# Mutating an antibody Fv against a plant glutathione transferase

The target was a glutathione transferase from flowering plants (Mesangiospermae), possibly a single domain of it: MALEVCSKAAAGAPDVLGDCPFTQRVLLTLEEKKVPYTMHLIDVDNKPQWFLDVNPEGKVPVIKIGERWVPDSDVITQIIEEKYPDPSLATPPESTSV

The starting Fv, with each chain numbered sequentially: VH: QVQLVQSGAEVKKPGASVKLSCKASGFNFNIHFISWVRQAPGQGLEWMGEILAADDITNYAQKFQGRVTITADTSTSTAYMELSSLRSEDTAVYYCARPRLGIDDDYQPAAGDDVQSWGQGTLVTVSS VL: DIQMTQSPSSLSASVGDKVTITCHASQGFSNSVAWYQQKPGKAPKPLIYAASNLESGVPSRFSGGGSGADYTLTISSLQPEDFATYYCQQDFFQMITFGQGTKVEIK

In silico complex, binder last:
Amino acid sequence: MALEVCSKAAAGAPDVLGDCPFTQRVLLTLEEKKVPYTMHLIDVDNKPQWFLDVNPEGKVPVIKIGERWVPDSDVITQIIEEKYPDPSLATPPESTSV
Amino acid sequence: QVQLVQSGAEVKKPGASVKLSCKASGFNFNIHFISWVRQAPGQGLEWMGEILAADDITNYAQKFQGRVTITADTSTSTAYMELSSLRSEDTAVYYCARPRLGIDDDYQPAAGDDVQSWGQGTLVTVSS
Amino acid sequence: DIQMTQSPSSLSASVGDKVTITCHASQGFSNSVAWYQQKPGKAPKPLIYAASNLESGVPSRFSGGGSGADYTLTISSLQPEDFATYYCQQDFFQMITFGQGTKVEIK
């Protein structure tokens, strides 16, 4: 099953990816590692109930790993680096896998 | 090797609290959930809750909401579970576990050792 | 609230028998169902993840199946080391629920 990522939608354009540097870092990490994912665009001004149910703080980005929803772009990036270490993007491989 | 080593057995009186520890090694503690599961004598497994240490993200079973507090210390790679207002039915073996991340899907085989791991269990006895 | 109901709660069987244990989920249908084997005094041992995937090192006589609300664990030819208690577990909505357990005893 592909990874699911919740990203900020553009203000007033729910079908367009918004300007969120934290989300962009996560998406770039996945794209560079060629990891397939499904993206959910979240209208942060009108958050859907299902999103608040799995992420009560309502922040983006959030990624689904297994049956868990994990917030925080730094944590998300570390998880992706651990599971898909090649190529290394944020930290050299010798410092992230130990 | 992934290891979860739990604190020793406890004997408590009704109304007291207990705080158990679970020291992790062999994996990146900060980015894995640690779950707590208990088992009363002769009975089944009950999930109590979990924590993601890096962000102090917790999920608690409804049955234990308000009585359980799960915490983590990333500097020592140790998770803790505190259960308050103890009663005799809280007598059980308490396990910590590291669940699967669930990345083993159609894309590619699981990277590394994505297998659920369990601690040895800690007996808590609540008696007057 | 999700409840997992296992059937049967216990059974007696002989070495070589085919054994089938079922779990019924009250709601919250997902394929994140796992099966565990537990022997007295030991932590549970994972057998099956994601409903049908065999954990590494688990003998091929174990298999998992089902979808929706109903899941099964099958032991195709019971061996002496398989006498144990078995639990299903569902993971849904960031909560974990275990079945009540099925004790498999030697006849």

Nothing was tested at the bench; every structure and binding effect here is a model's prediction.

## 1. Light-chain S30Y

Light-chain Ser30, in CDR-L1, grazed target Glu67. After S30Y, the binder showed a large loss in predicted affinity relative to the reference, the best design so far and here the starting Fv. The tyrosine found no lasting contact, although heavy-chain Gly102 gained a backbone hydrogen bond with target Gly66. A bulky ring may fit poorly beside this target loop.

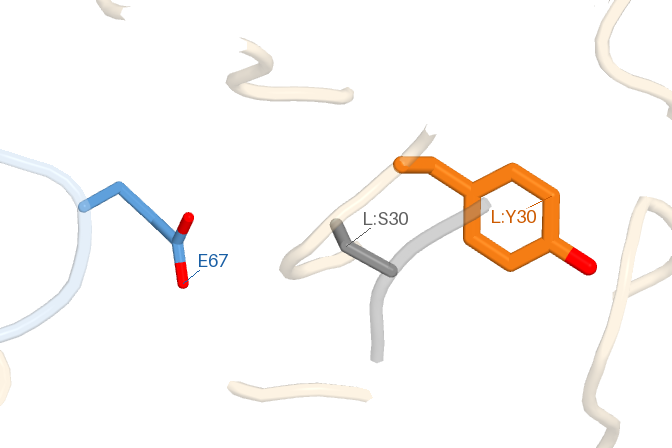
Light-chain S30Y near target Glu67, with the old side chain in gray, the new one in orange and the target in blue. In every panel, a dashed line is a polar contact in that particular model; only those that persist from model to model count as bonds in the text.

## 2. Heavy-chain D106G

Heavy-chain Asp106, in CDR-H3, brushed target Met1. Modelled engagement of the target by the D106G variant persisted essentially unchanged, and the reference stayed. Glycine made no stable contact, so the aspartate's light touch had probably contributed little.

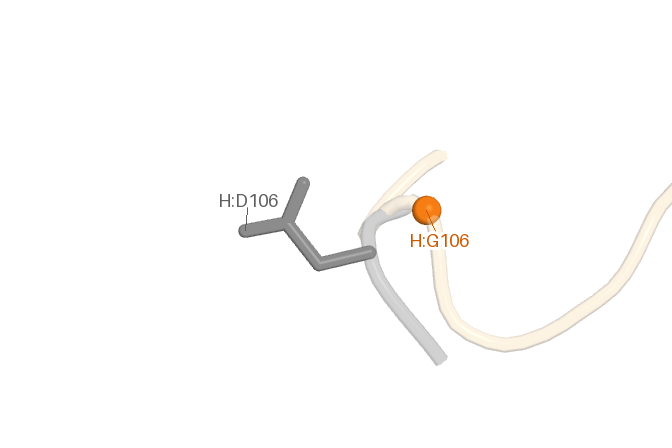
Heavy-chain D106G, with the old binder laid onto the new pose and no target residue close enough to draw.

## 3. Heavy-chain Y107G

Heavy-chain Tyr107, also in CDR-H3, rested against target Pro36. Judged against the reference, Y107G conferred diminished predicted binding. Glycine left the proline uncovered, and heavy-chain Glu50 and Leu52 lost their packing against target Arg68 and Val70. Aromatic rings pair well with proline, and this one may have steadied the wider interface.

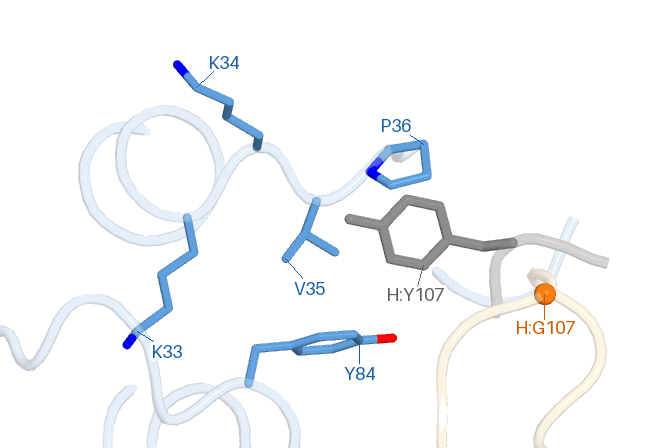
Heavy-chain Y107G beside target Lys33, Lys34, Val35, Pro36 and Tyr84.

## 4. Heavy-chain D55Y

Heavy-chain Asp55, in CDR-H2, lay against target Asp72, bringing like charges together. After D55Y, computed affinity fell below that of the reference. The tyrosine leaned on target Val75 instead. Relieving the apparent repulsion brought no net benefit, perhaps because a short polar side chain suits this spot better than a larger, greasier one.

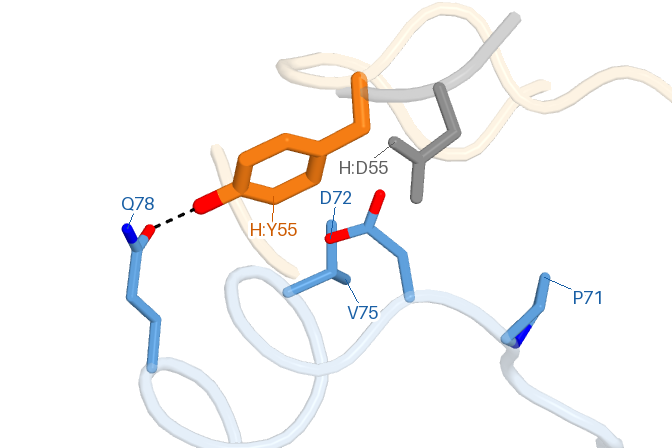
Heavy-chain D55Y with target Pro71, Asp72, Val75 and Gln78.

## 5. Heavy-chain D55L + Y107G

This candidate replaced both heavy-chain Asp55, next to target Asp72, and heavy-chain Tyr107, on target Pro36. Predicted engagement waned sharply, and the binder could not be placed reliably. Y107G alone had cost less, so the leucine seemingly added harm, consistent with position 55 favoring its small polar residue.

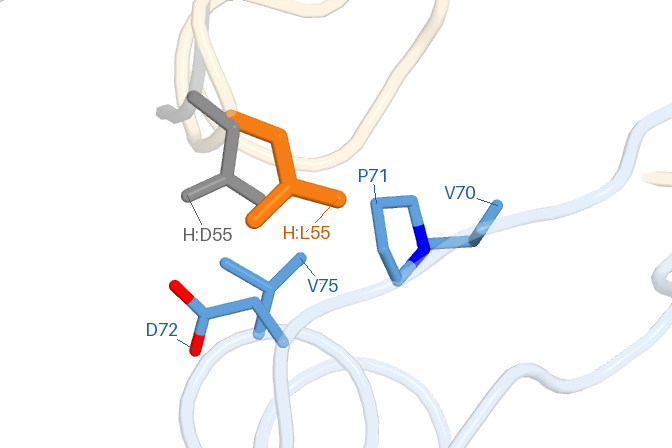
Heavy-chain D55L near target Val70, Pro71, Asp72 and Val75, with the variant laid onto the earlier design's pose.

## 6. Heavy-chain I57A + light-chain D91N

Heavy-chain Ile57, in CDR-H2, covered target Pro71, while light-chain Asp91, in CDR-L3, pressed against target Glu67 and formed a salt bridge with Arg68. Judged against the reference, the pair conferred greatly diminished predicted binding. The pose was too uncertain to read contacts from. Alanine offers less hydrophobic surface and asparagine lacks the charge for a salt bridge, so either or both could have been responsible.

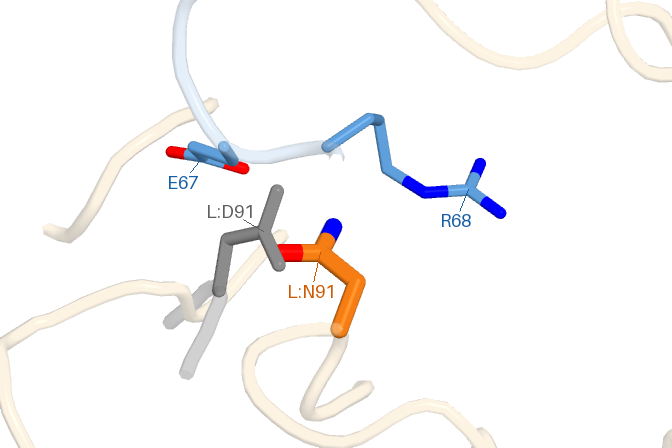
Light-chain D91N beside target Glu67 and Arg68.

## 7. Light-chain F92Y

Light-chain Phe92, in CDR-L3, had no regular contact with the target. After F92Y, the binder showed a gain in predicted affinity, and this candidate became the reference. The tyrosine just reached target Glu67. Its hydroxyl may make the ring a better neighbor for a charged loop, though so light a contact hardly explains the gain.

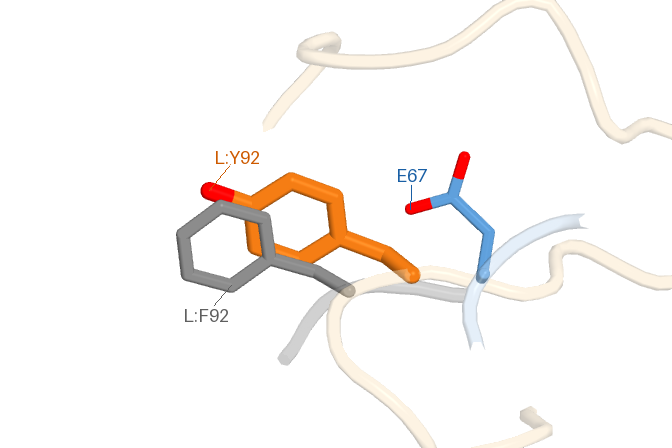
Light-chain F92Y near target Glu67.

## 8. Heavy-chain D105E

In the new reference, heavy-chain Asp105 of CDR-H3 skimmed target Met1, Lys83 and Tyr84. Computed engagement by the D105E variant held about level, and the mutation was not kept. Glutamate lost those touches, while heavy-chain Ala111 gained a backbone hydrogen bond with target Lys83. The loop apparently adjusted at little cost.

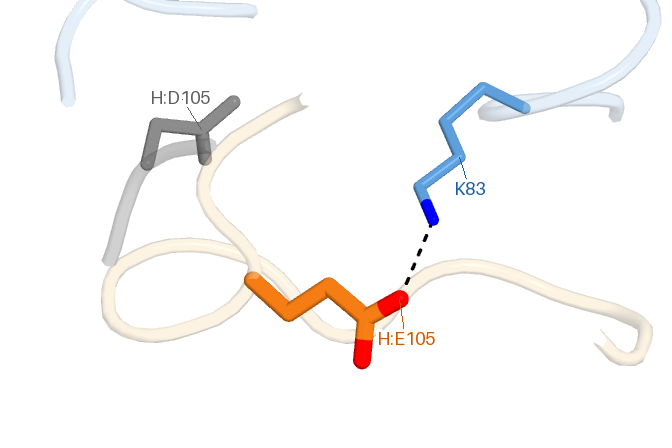
Heavy-chain D105E near target Lys83, with the old binder laid onto the new pose.

## 9. Heavy-chain L52F + light-chain I96Q

Heavy-chain Leu52, in CDR-H2, lightly met target Val70 and Val75, and light-chain Ile96, in CDR-L3, grazed target Arg68. Together, the mutations conferred far weaker predicted binding than the reference had. No dependable pose emerged. Phenylalanine might have crowded the valines, or glutamine disturbed packing near the arginine, but neither was tried alone.

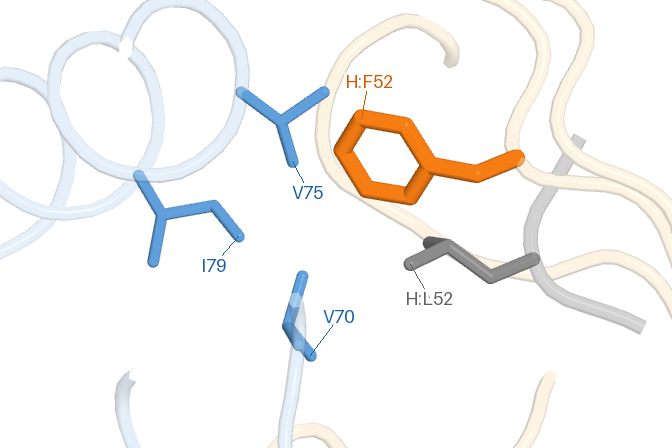
Heavy-chain L52F with target Val70, Val75 and Ile79.

## 10. Heavy-chain I103V

Heavy-chain Ile103, in CDR-H3, nestled against target Leu3, Ile65, Lys83 and Tyr84. After I103V, predicted affinity was roughly at parity with the reference, which was retained. The shorter valine only brushed target Gly66. The contacts do not explain why losing that packing cost so little.

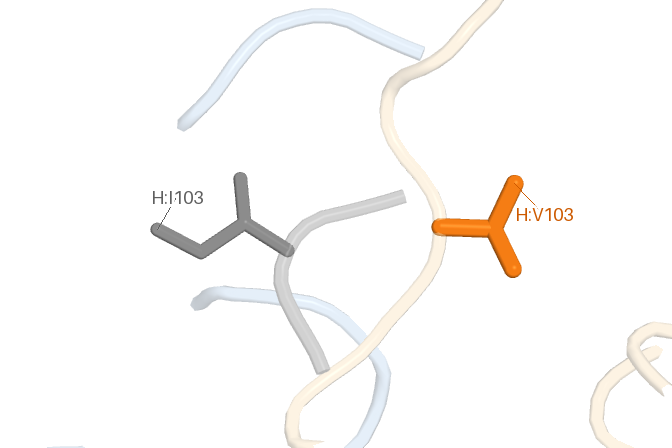
Heavy-chain I103V, with the old binder laid onto the new pose and no target residue near enough to show.

## 11. Heavy-chain F33S

Heavy-chain Phe33, in CDR-H1, lay against target Arg68. Modelled engagement by the F33S variant waned steeply, leaving its position on the target uncertain. An aromatic face can support an arginine's long side chain and flat charged end. Serine cannot, which probably deprived the interface of an anchor.

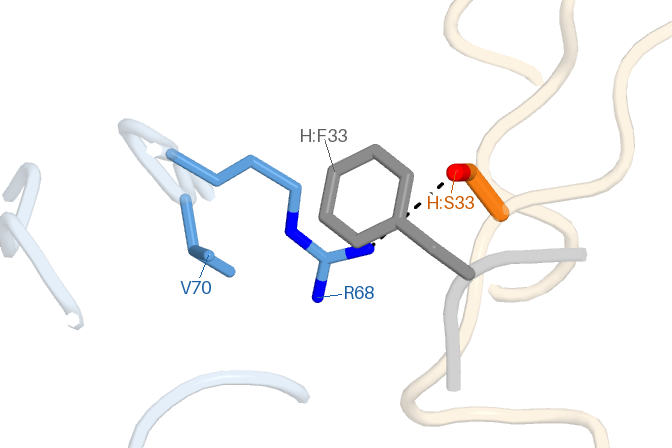
Heavy-chain F33S beside target Arg68 and Val70.

## 12. Heavy-chain Q108G

Heavy-chain Gln108, in CDR-H3, leaned on target Tyr84. Judged against the reference, Q108G conferred no clear change in predicted binding and was set aside. That contact vanished, but heavy-chain Asp104 and Ala111 gained hydrogen bonds to the backbone of target Met1 and Lys83, respectively. The glutamine appeared dispensable.

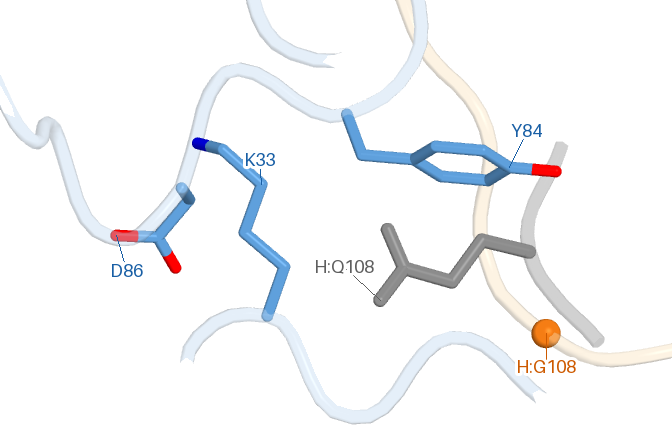
Heavy-chain Q108G with target Lys33, Tyr84 and Asp86.

## 13. Light-chain S30D

Light-chain Ser30 still made only glancing contact with target Glu67. After S30D, the binder showed a loss in expected affinity. The aspartate put a negative charge near that glutamate, and new packing between heavy-chain Pro99 and target Arg68 did not compensate. Taken with S30Y, this suggested that the position prefers something both small and neutral.

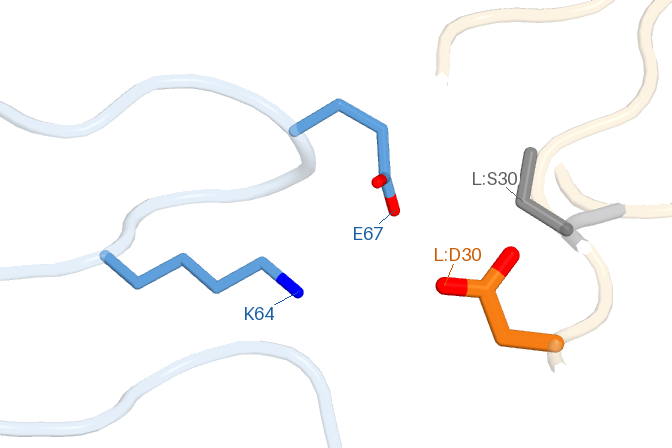
Light-chain S30D near target Lys64 and Glu67.

## 14. Light-chain D91T

Light-chain Asp91 lay against target Glu67 and paired its charge with Arg68. Predicted engagement by the D91T variant waned. Threonine merely grazed both residues. Light-chain Gln94 lost its packing against target Arg68, as did heavy-chain Ala111 against target Pro85, although heavy-chain Pro99 now met the arginine. With no second mutation involved, the missing salt bridge was the likeliest cause.

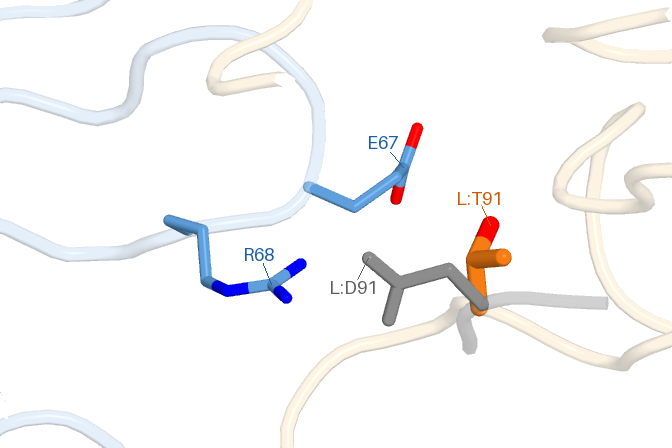
Light-chain D91T beside target Glu67 and Arg68.

## 15. Heavy-chain Q108L

Here heavy-chain Gln108, the neighbor of target Tyr84, became leucine. Q108L conferred no appreciable change in computed binding, so the reference stood. Leucine contacted target Val35 as well as Tyr84, and heavy-chain Tyr107 reached target Met1 and Ala2. With glycine and leucine both matching glutamine, this side chain seemed to matter little.

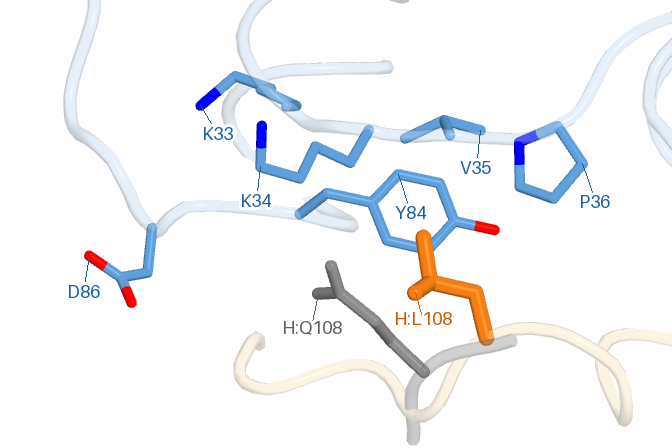
Heavy-chain Q108L with target Lys33, Lys34, Val35, Pro36, Tyr84 and Asp86.

## 16. Light-chain D91Y + M95W

In CDR-L3, light-chain Asp91 contacted target Glu67 and bridged to Arg68, which light-chain Met95 also brushed. After D91Y + M95W, predicted affinity dropped relative to the reference. Tyr91 only skimmed the arginine, and Trp95 held no contact. Light-chain Tyr92 settled against target Glu67, but light-chain Gln94 lost its packing against Arg68. The result fitted a need for the salt bridge, though the tryptophan's share could not be separated.

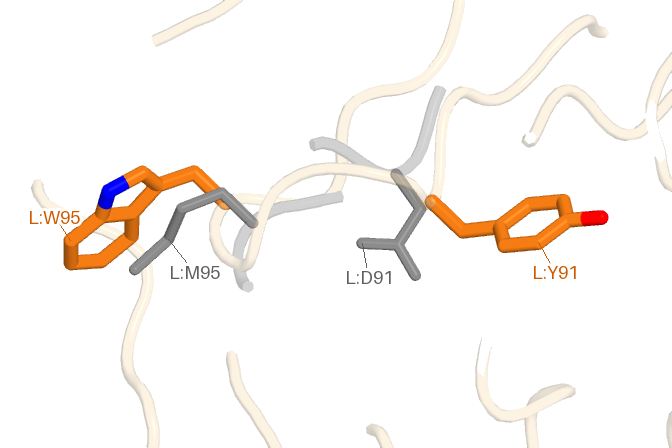
Light-chain D91Y + M95W, with the old binder laid onto the new pose and no target residue within drawing range.

## 17. Heavy-chain P99E + light-chain F93D

Heavy-chain Pro99, in CDR-H3, had no persistent target contact. Light-chain Phe93, in CDR-L3, touched target Val54 and hydrogen-bonded through its backbone to Glu67. Predicted engagement by the double variant intensified, making it the reference. Glu99 also lacked a stable contact, while Asp93 kept the backbone bond and lost the Val54 packing. Added negative charge might suit the region around target Arg68, but the contacts do not account for the gain, and neither mutation can be credited alone.

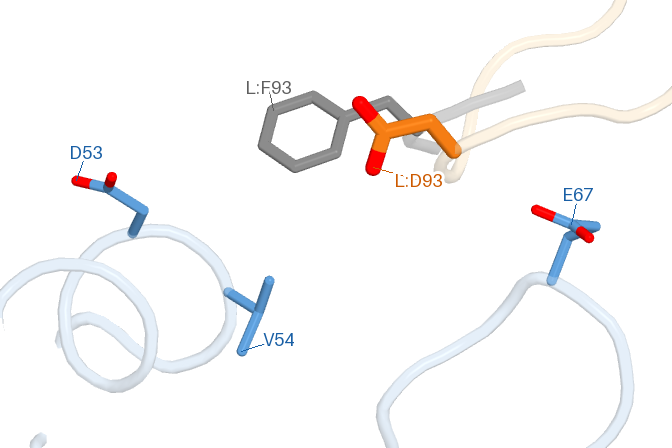
Light-chain F93D with target Asp53, Val54 and Glu67.

## What the target wants from a binder

The best design carried light-chain F92Y + F93D and heavy-chain P99E. Its predicted binding was far better than that of the starting Fv, with moderate confidence in the modelled interface.

Its sequence: VH: QVQLVQSGAEVKKPGASVKLSCKASGFNFNIHFISWVRQAPGQGLEWMGEILAADDITNYAQKFQGRVTITADTSTSTAYMELSSLRSEDTAVYYCARERLGIDDDYQPAAGDDVQSWGQGTLVTVSS VL: DIQMTQSPSSLSASVGDKVTITCHASQGFSNSVAWYQQKPGKAPKPLIYAASNLESGVPSRFSGGGSGADYTLTISSLQPEDFATYYCQQDYDQMITFGQGTKVEIK

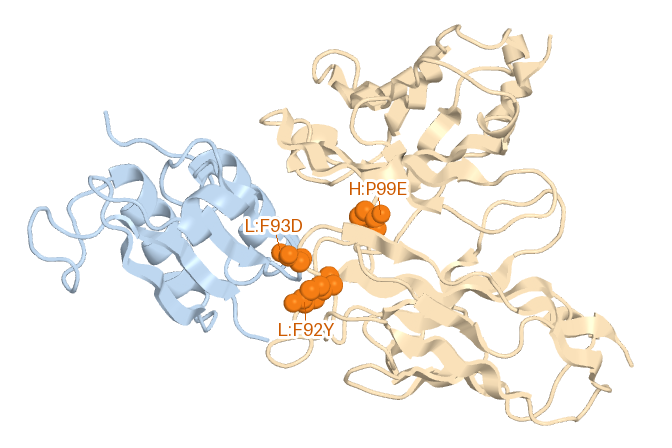
The whole final complex, with the target in pale blue, the binder in pale orange and side chains that differ from the start as orange spheres.

The predictions favored surrounding target Arg68 with acidic and aromatic partners: salt bridges from light-chain Asp91 and heavy-chain Glu50, and the ring of heavy-chain Phe33. They also favored a large aromatic at heavy-chain 107, where tyrosine finally covered target Lys34 to Pro36 and Tyr84 and hydrogen-bonded to the backbone of Lys33. Tyrosine was preferred at light-chain 92, while the acids at light-chain 93 and heavy-chain 99 had support only as a pair.

Other contacts were modelled but never tested singly. Heavy-chain Ile31, Leu52, Ala54, Ile57 and Leu101 supplied aliphatic packing across target Val70, Pro71, Val75 and Ile79. Heavy-chain Asn28 and His32 hydrogen-bonded to the helix residues Gln78 and Glu82 of the target, and light-chain Gln94 to the backbone of target Glu67 and Trp69.

The predictions argued against removing the charge at light-chain 91, stripping the rings from heavy-chain 33 or 107, placing bulk or an acid at light-chain 30, and swapping heavy-chain Asp55 for a larger hydrophobic residue. Heavy-chain 103, 105, 106 and 108 tolerated the mutations tried, with no clear predicted gain.